The binder, a helical miniprotein of 94 residues, covers a largely helical surface of an anti-sigma factor antagonist from Planosporangium, where nonpolar side chains lie among polar and charged ones.

Target sequence: MKLAYVVDRSNGETTIVLAGEVDETTNDQLRHVLFDAVSERPKRLTVDLRGLIFLDSGGIGTLVAVRRAAIERRCRFRVTRPQGQVLRVLTVAGVLTALTAADSAREAGGGIGAASGI

Starting binder: SEIEEIIEELSDKIEELEEKVEGLEEEQREQMLSLFKFFKQFIINHAKDHEDSPDDYKKFVKIPIKNIKKIAKEEGVDSDEIYDILDEMLDILD

Co-folded model of the target and the binder:
């Protein structure tokens, strides 16, 4: 029912792993955590949703706004591993592809995801 | 306003959808209700973003409806009434 997170900073990249629920009572916390991470201007910000079991419309708005802020700061941004209800509402809102897409740059430097994942 | 009228028409259709899911298996019913409640919030929350452009609002709101229809098919929802209402909602937005 609460939102929990772990922040991992390594080699100029930040991964934030979320667990629990994003709703009216936790969205301000999510916003604070994610915008603070963007303000640090990491090379890449990854938001891992594997542990998230609920996401509402406000939380999706936060993710979209954070992505926009990251792009403005030349920070690569990606959401990973939405599941269950979270995956469904991201799909319904039509933002799943944009949020989970690999970096906008061509994959020359990061070819791991396309080739090695198989 | 035009957007307020669209919201009212879509909200009426969402209430119809919520009635039609009562005949579904419990798991399907819960999934579909969750999506309809999310969509109900979605149409209200995005109205302000498009206040001066009803055409952009219509395009934006079509996306969830099409995706709900796709998810319902993938989950094996067997209700002509649900698909008919979703199509009627798309017609409102054309």
């Amino acid at each position: 029912m609460k939102l929990a997170y772990v922040v991992d900073r390594s080699n100029g990249e930040t991964t934030i792993v979320l667990a629990g629920e994003v709703d009216e009572t936790t969205n301000d916390q999510l916003r604070h955590v994610l915008f603070d991470a963007v303000s640090e201007r990491p090379k890449r910000l990854t938001v891992d949703l594997r542990g998230l079991i609920f996401l509402d419309s406000g939380g999706i708005g936060t993710l979209v706004a954070v992505r926009r802020a990251a792009i403005e700061r030349r920070c690569r941004f990606r959401v990973t591993r939405p599941q269950g209800q979270v995956l469904r509402v991201l799909t319904v809102a039509g933002v799943l592809t944009a949020l989970t897409a690999a970096d906008s740059a061509r994959e020359a430097g990061g070819g791991i995801g396309a080739a090695s994942g198989i | 306003s035009e957007i307020e009228e669209i919201i009212e028409e879509l909200s009426d259709k969402i209430e119809e959808l919520e009635e039609k899911v009562e005949g579904l298996e419990e798991e399907q019913r819960e999934q579909m209700l969750s999506l309809f409640k999310f969509f109900k919030q979605f149409i209200i929350n995005h109205a302000k973003d498009h206040e001066d452009s009803p055409d952009d609002y219509k395009k934006f709101v079509k996306i969830p409806i099409k995706n709900i229809k796709k998810i319902a098919k993938e989950e094996g929802v067997d209700s002509d009434e649900i698909y008919d209402i979703l199509d009627e909602m798309l017609d409102i937005l054309d």

All structures and binding changes here come from computational prediction, not experiment. Mutations are always in the binder, and each candidate is built on and compared with the running best.

## Candidate 1

Q: Phenylalanine 42, in helix 2, touches target Ala93, and proline 64, in helix 3, touches target Val92. What if they become tyrosine and alanine, respectively?

A: The pair ranks better and becomes the running best. Both contacts persist, while binder Phe38 loses target Ala93 and binder Asn67 loses its hydrogen bond to the Val92 backbone. The contacts don't explain the gain, though removing proline may steady the helix.

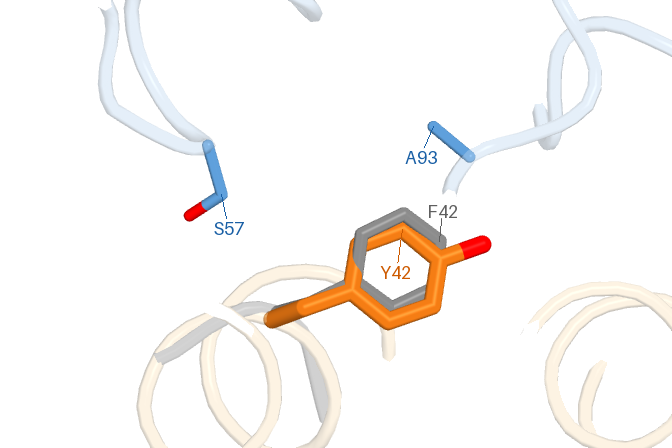
Phenylalanine 42 to tyrosine near target Ser57 and Ala93, with the old side chain gray, the new one orange and target residues blue. The close-ups each come from a single predicted structure, whose polar contacts are dashed; the text goes by what most predictions agree on, which may be fewer bonds.

## Candidate 2

Q: Histidine 46 (helix 2) and isoleucine 63 (helix 3) make no steady target contact. How do histidine 46 to proline and isoleucine 63 to threonine fare?

A: They bring a predicted loss and are dropped. The binder cannot be placed reliably, perhaps because proline disrupts helix 2, though threonine could also contribute.

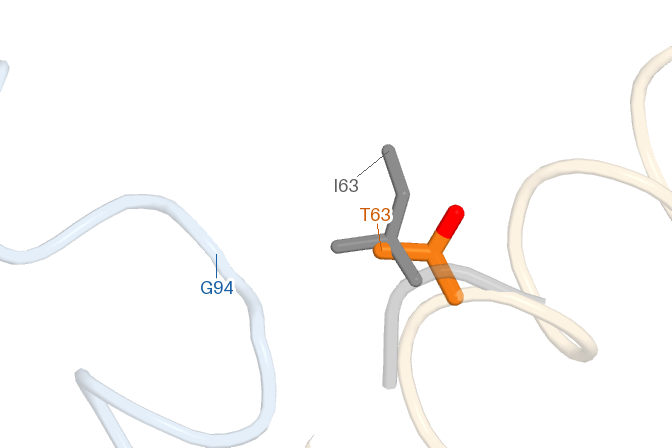
Isoleucine 63 to threonine, with target Gly94.

## Candidate 3

Q: Phenylalanine 38, in helix 2, rests against target Asp56, Ser57, Ile60, Val89 and Val92. What does isoleucine do here?

A: Predicted affinity decreases sharply, so phenylalanine stays. The docking becomes uncertain; a short, branched side chain probably cannot cover the patch as the flat ring does.

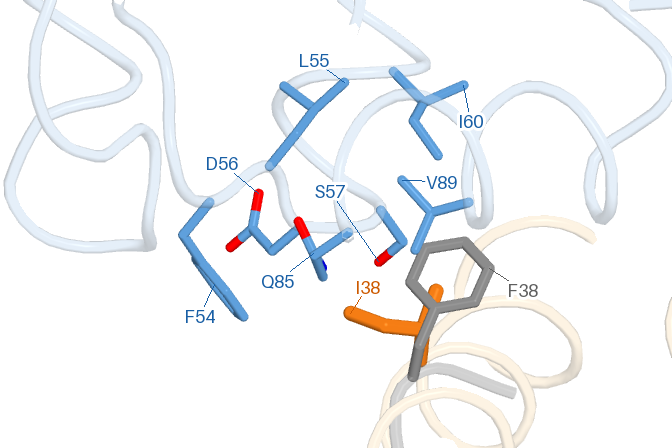
Phenylalanine 38 to isoleucine, near target Ser57, Ile60 and Val89.

## Candidate 4

Q: With Phe38 on that patch and Tyr42 on target Ala93, what follows from phenylalanine 38 to tryptophan plus tyrosine 42 to leucine?

A: The calculation strongly disfavors the pair, which is discarded. No dependable arrangement emerges. Tryptophan may be too bulky, but its effect cannot be separated from leucine's.

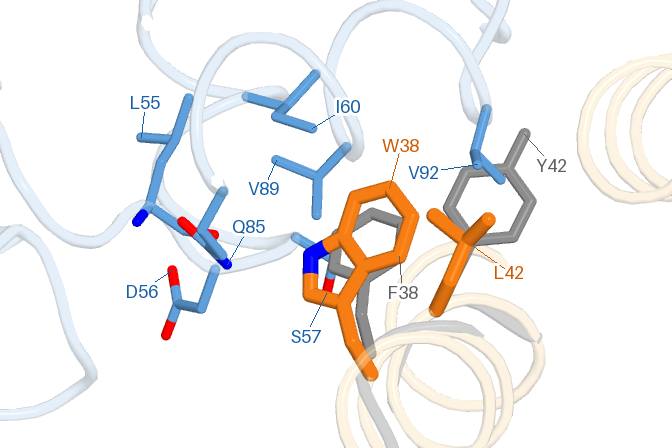
Phenylalanine 38 to tryptophan and tyrosine 42 to leucine, near target Ser57, Ile60 and Val92.

## Candidate 5

Q: Glutamine 31 (helix 2) grazes target Arg88, and isoleucine 71 (helix 3) meets Arg88 and Thr91. What about shortening them to asparagine and valine, respectively?

A: A predicted gain makes this the running best. Asn31 lies against Arg88 and hydrogen-bonds to it, while Val71 keeps isoleucine's partners. The shorter amide may be better placed to accept that bond, although neither mutation is tested alone.

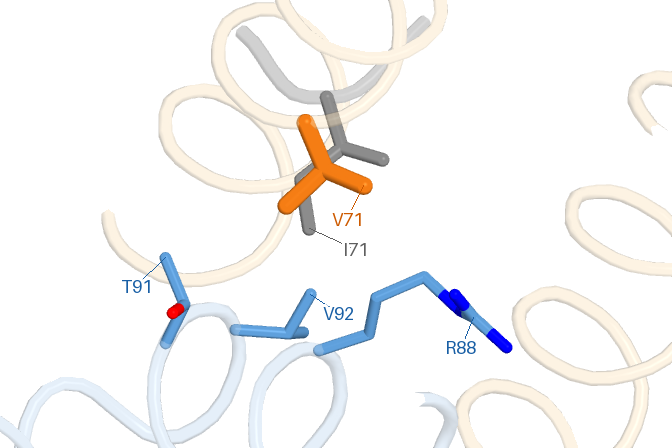
Isoleucine 71 to valine beside target Arg88, Thr91 and Val92.

## Candidate 6

Q: Histidine 50, in helix 2, has no lasting contact with the target. Does histidine 50 to leucine matter?

A: The ranking is about level, and histidine is retained. Leucine finds no steady partner either, suggesting that this position adds little to the interface.

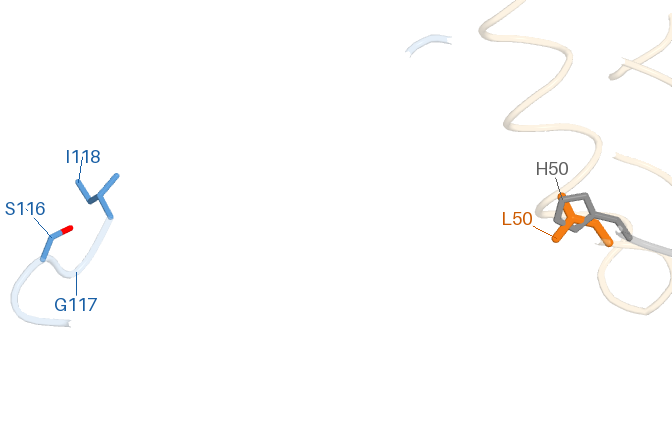
Histidine 50 to leucine, with target Ser116, Gly117 and Ile118.

## Candidate 7

Q: Valine 71 sits against target Arg88 and Thr91. What happens when it becomes glutamine?

A: This is expected to hurt badly, so valine remains. The complex is no longer modelled with confidence. A flexible polar amide likely suits the carbon-rich parts of those target residues less well than valine or isoleucine.

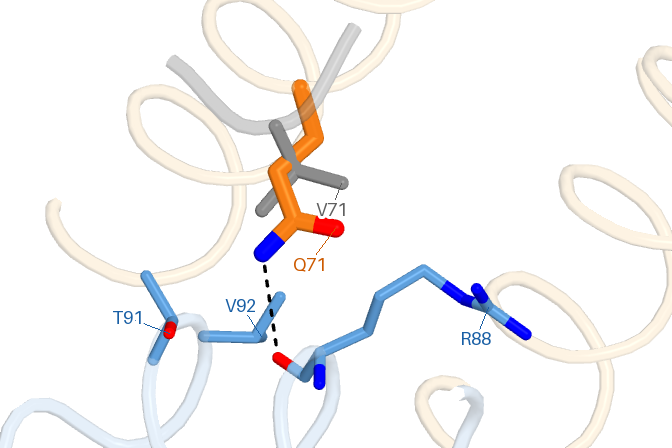
Valine 71 to glutamine near target Arg88, Thr91 and Val92.

## Candidate 8

Q: Leucine 35 (helix 2) contacts target Arg88 and Val92, and glutamate 75 (helix 3) forms a salt bridge with Arg88. How do leucine 35 to phenylalanine and glutamate 75 to alanine rank?

A: They rank far worse and are set aside. The binder's position is unresolved. The ring may crowd the interface, and alanine cannot pair with arginine's charge; either could be responsible.

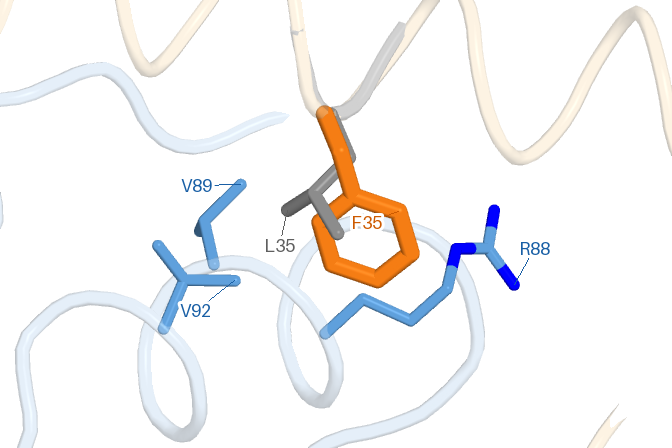
Leucine 35 to phenylalanine near target Arg88, Val89 and Val92.

## Candidate 9

Q: What if leucine 35 to phenylalanine, at that same Arg88 and Val92 contact, comes with aspartate 52 to tyrosine, in a loop without steady target contact?

A: The predicted loss is large, and neither is kept. Again no reliable placement appears, although Glu75 is intact. The shared Phe35 is the likeliest cause, but it is never tried alone.

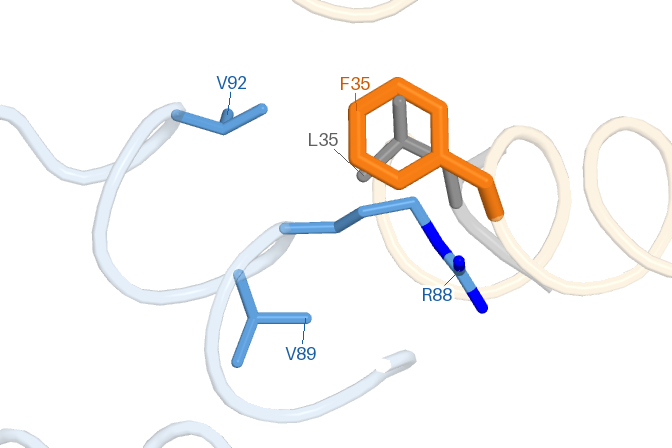
Leucine 35 to phenylalanine, with target Arg88, Val89 and Val92.

## Candidate 10

Q: Phenylalanine 38 now lies on target Ser57, Ile60, Val89 and Val92. What is the effect of adding a hydroxyl, making it tyrosine?

A: Predicted affinity falls steeply, and the running best stands. Tyr38 reaches the same residues, but binder Tyr42 loses target Ala93 and binder Ala64 loses Val92. Accommodating a polar tip on this mostly nonpolar patch may shift the binder.

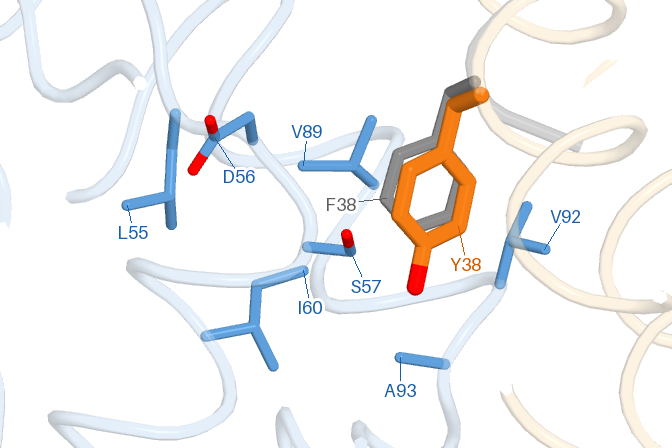
Phenylalanine 38 to tyrosine among target Ser57, Ile60, Val89 and Val92.

## Candidate 11

Q: Isoleucine 68, in helix 3, leans on target Val92. How does its isomer leucine compare?

A: Leucine is favored by the calculation and joins the running best. It only brushes Val92, and binder Ala64 loses that contact. However, binder Asn67 regains its hydrogen bond to the Val92 backbone, and Glu75 now nestles against target Arg88. The benefit seems indirect, perhaps from better seating of helix 3.

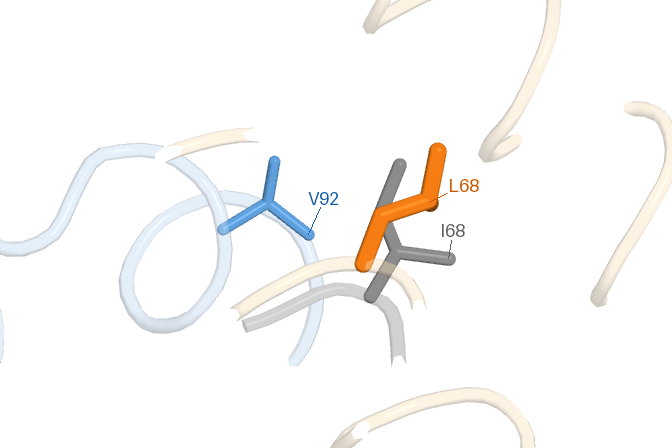
Isoleucine 68 to leucine beside target Val92.

## Candidate 12

Q: Asparagine 31 hydrogen-bonds to target Arg88, and glutamate 75 pairs with its charge. What comes of asparagine 31 to lysine with glutamate 75 to tyrosine?

A: The candidate ranks much worse and goes no further. Both still touch Arg88, and Tyr75 hydrogen-bonds to it, but the salt bridge is gone and Lys31 brings a positive charge close. Repulsion and lost attraction plausibly combine.

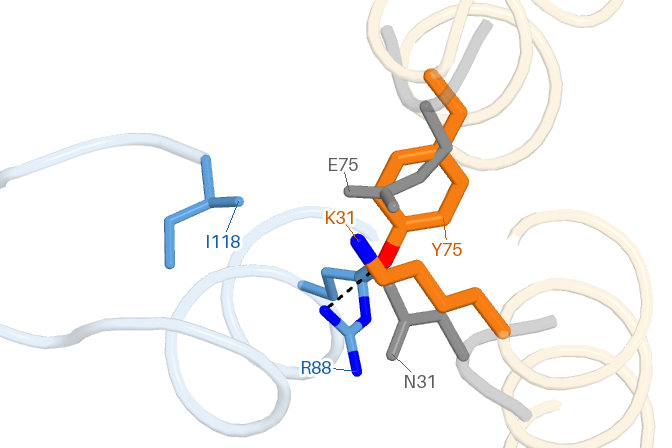
Glutamate 75 to tyrosine and asparagine 31 to lysine, with target Arg88 and Ile118.

## Candidate 13

Q: What does phenylalanine 38 to leucine do at the patch of target Ser57, Ile60, Val89 and Val92?

A: It causes a large predicted loss, so Phe38 is kept. The binding arrangement is uncertain. As with isoleucine, being nonpolar seems insufficient without the ring's size and shape.

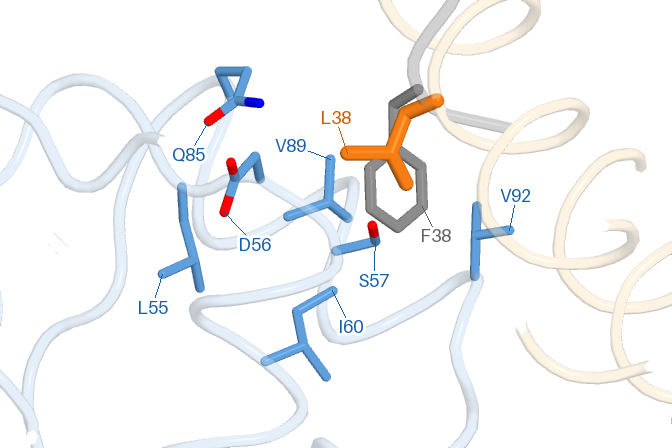
Phenylalanine 38 to leucine near target Ser57, Ile60, Val89 and Val92.

## Candidate 14

Q: Histidine 46 now skims target Ser57, while valine 71 touches Arg88, Thr91 and Val92. How do histidine 46 to alanine and valine 71 to isoleucine fare?

A: Together they are expected to hurt and are not adopted. Ala46 has no steady contact. Ile71 keeps valine's partners, but binder Glu75 packs less closely with Arg88. Isoleucine's extra bulk may interfere, though losing histidine could matter too.

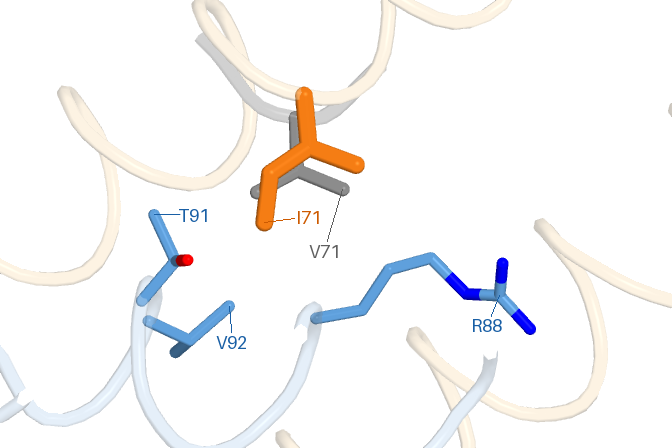
Valine 71 to isoleucine against target Arg88, Thr91 and Val92.

## Candidate 15

Q: Asparagine 45 (helix 2) hydrogen-bonds to target Ser57; valine 21 (helix 1) and aspartate 49 (helix 2) lack steady target contacts. What about valine 21 to alanine, asparagine 45 to aspartate and aspartate 49 to glutamate?

A: Predicted affinity increases, and all three enter the running best. Asp45 keeps the hydrogen bond, while the others still have no steady partner. A carboxylate may accept serine's hydrogen more strongly, but the contacts don't settle which mutation helps.

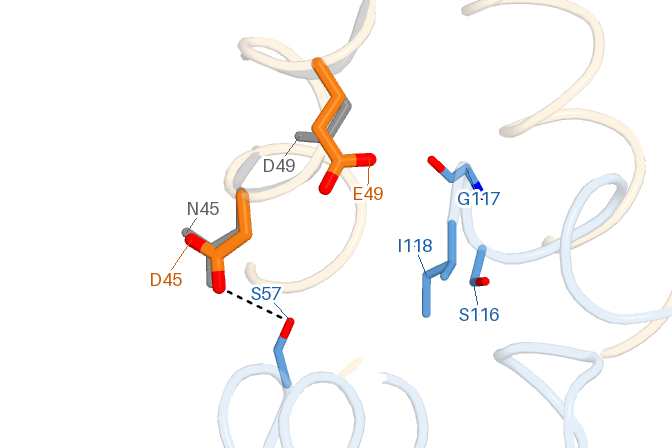
Asparagine 45 to aspartate and aspartate 49 to glutamate, with target Ser57 and Ser116 to Ile118.

## Candidate 16

Q: Aspartate 45 bonds to target Ser57, and asparagine 67 (helix 3) touches Val92 and hydrogen-bonds to the Thr91 and Val92 backbone. What if they become threonine and glutamine, respectively?

A: The pair is heavily disfavored by the calculation and left behind. Thr45 hardly reaches Ser57, and Gln67 touches Thr91 and Val92 without bonding to their backbone. These hydrogen bonds probably depend on precise side-chain length.

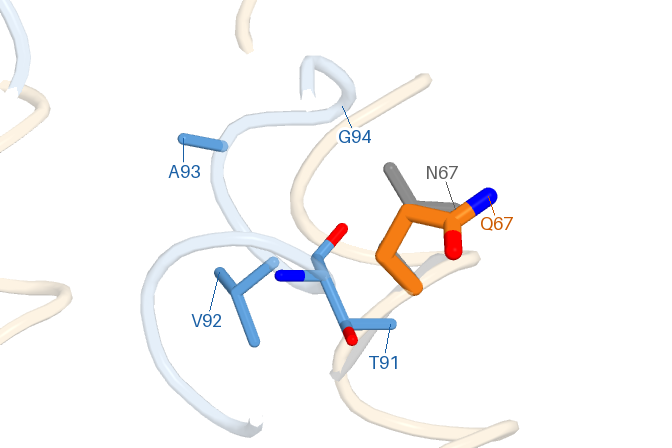
Asparagine 67 to glutamine near target Thr91, Val92, Ala93 and Gly94.

## Candidate 17

Q: Phenylalanine 38 spans target Ser57, Ile60, Val89 and Val92, while leucine 68 grazes Val92. How do phenylalanine 38 to threonine and leucine 68 to isoleucine rank?

A: They rank far worse, leaving the running best unchanged. Thr38 reaches only Val89, and Ile68 presses on Val92. Binder Gln41 and Tyr42 pick up target Ser57, and Tyr42 also meets Ile60, apparently without replacing the ring. The isoleucine may add to the loss.

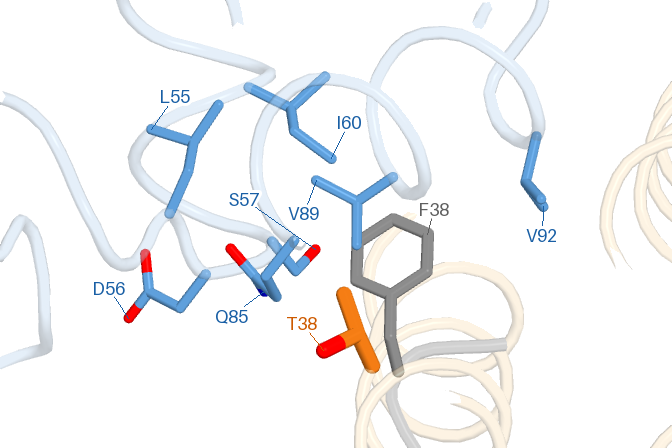
Phenylalanine 38 to threonine near target Ser57, Ile60, Val89 and Val92.

## The final design

The overall best is candidate 15, which also carries the mutations of candidates 1, 5 and 11. It ranks far better than the start, with a confidently predicted interface.

Final binder: SEIEEIIEELSDKIEELEEKAEGLEEEQRENMLSLFKFFKQYIIDHAKEHEDSPDDYKKFVKIAIKNLKKVAKEEGVDSDEIYDILDEMLDILD

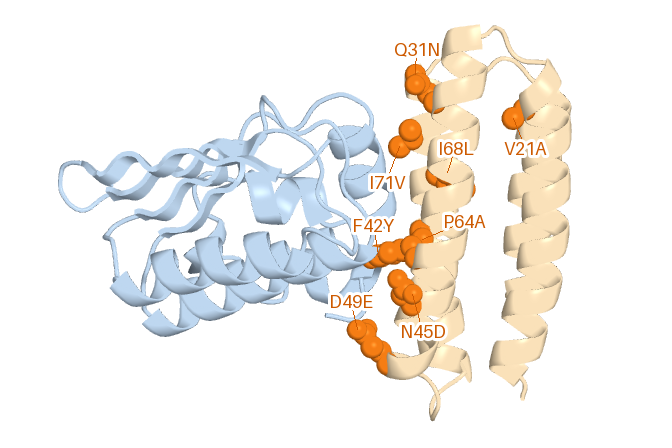
The whole final complex, with the target pale blue, the binder pale orange and side chains that differ from the start as orange spheres.

The predictions favor a nonpolar core on this target. Binder Phe38 covers target Ser57, Ile60, Val89 and Val92, and every candidate replacing it fares far worse. Beside it, they favor leucine over phenylalanine at binder position 35, compact valine at 71 and leucine at 68, with Tyr42 resting on target Ala93.

Around that core, they favor well-placed hydrogen-bond partners: binder Asn31 and negatively charged Glu75 for target Arg88, Asp45 for Ser57, and Asn67 for the Thr91 and Val92 backbone. They disfavor glutamine at 71 and, on the evidence of paired mutations, positive charge near Arg88, loss of its salt bridge, changes of reach at 45 and 67, and proline within helix 2.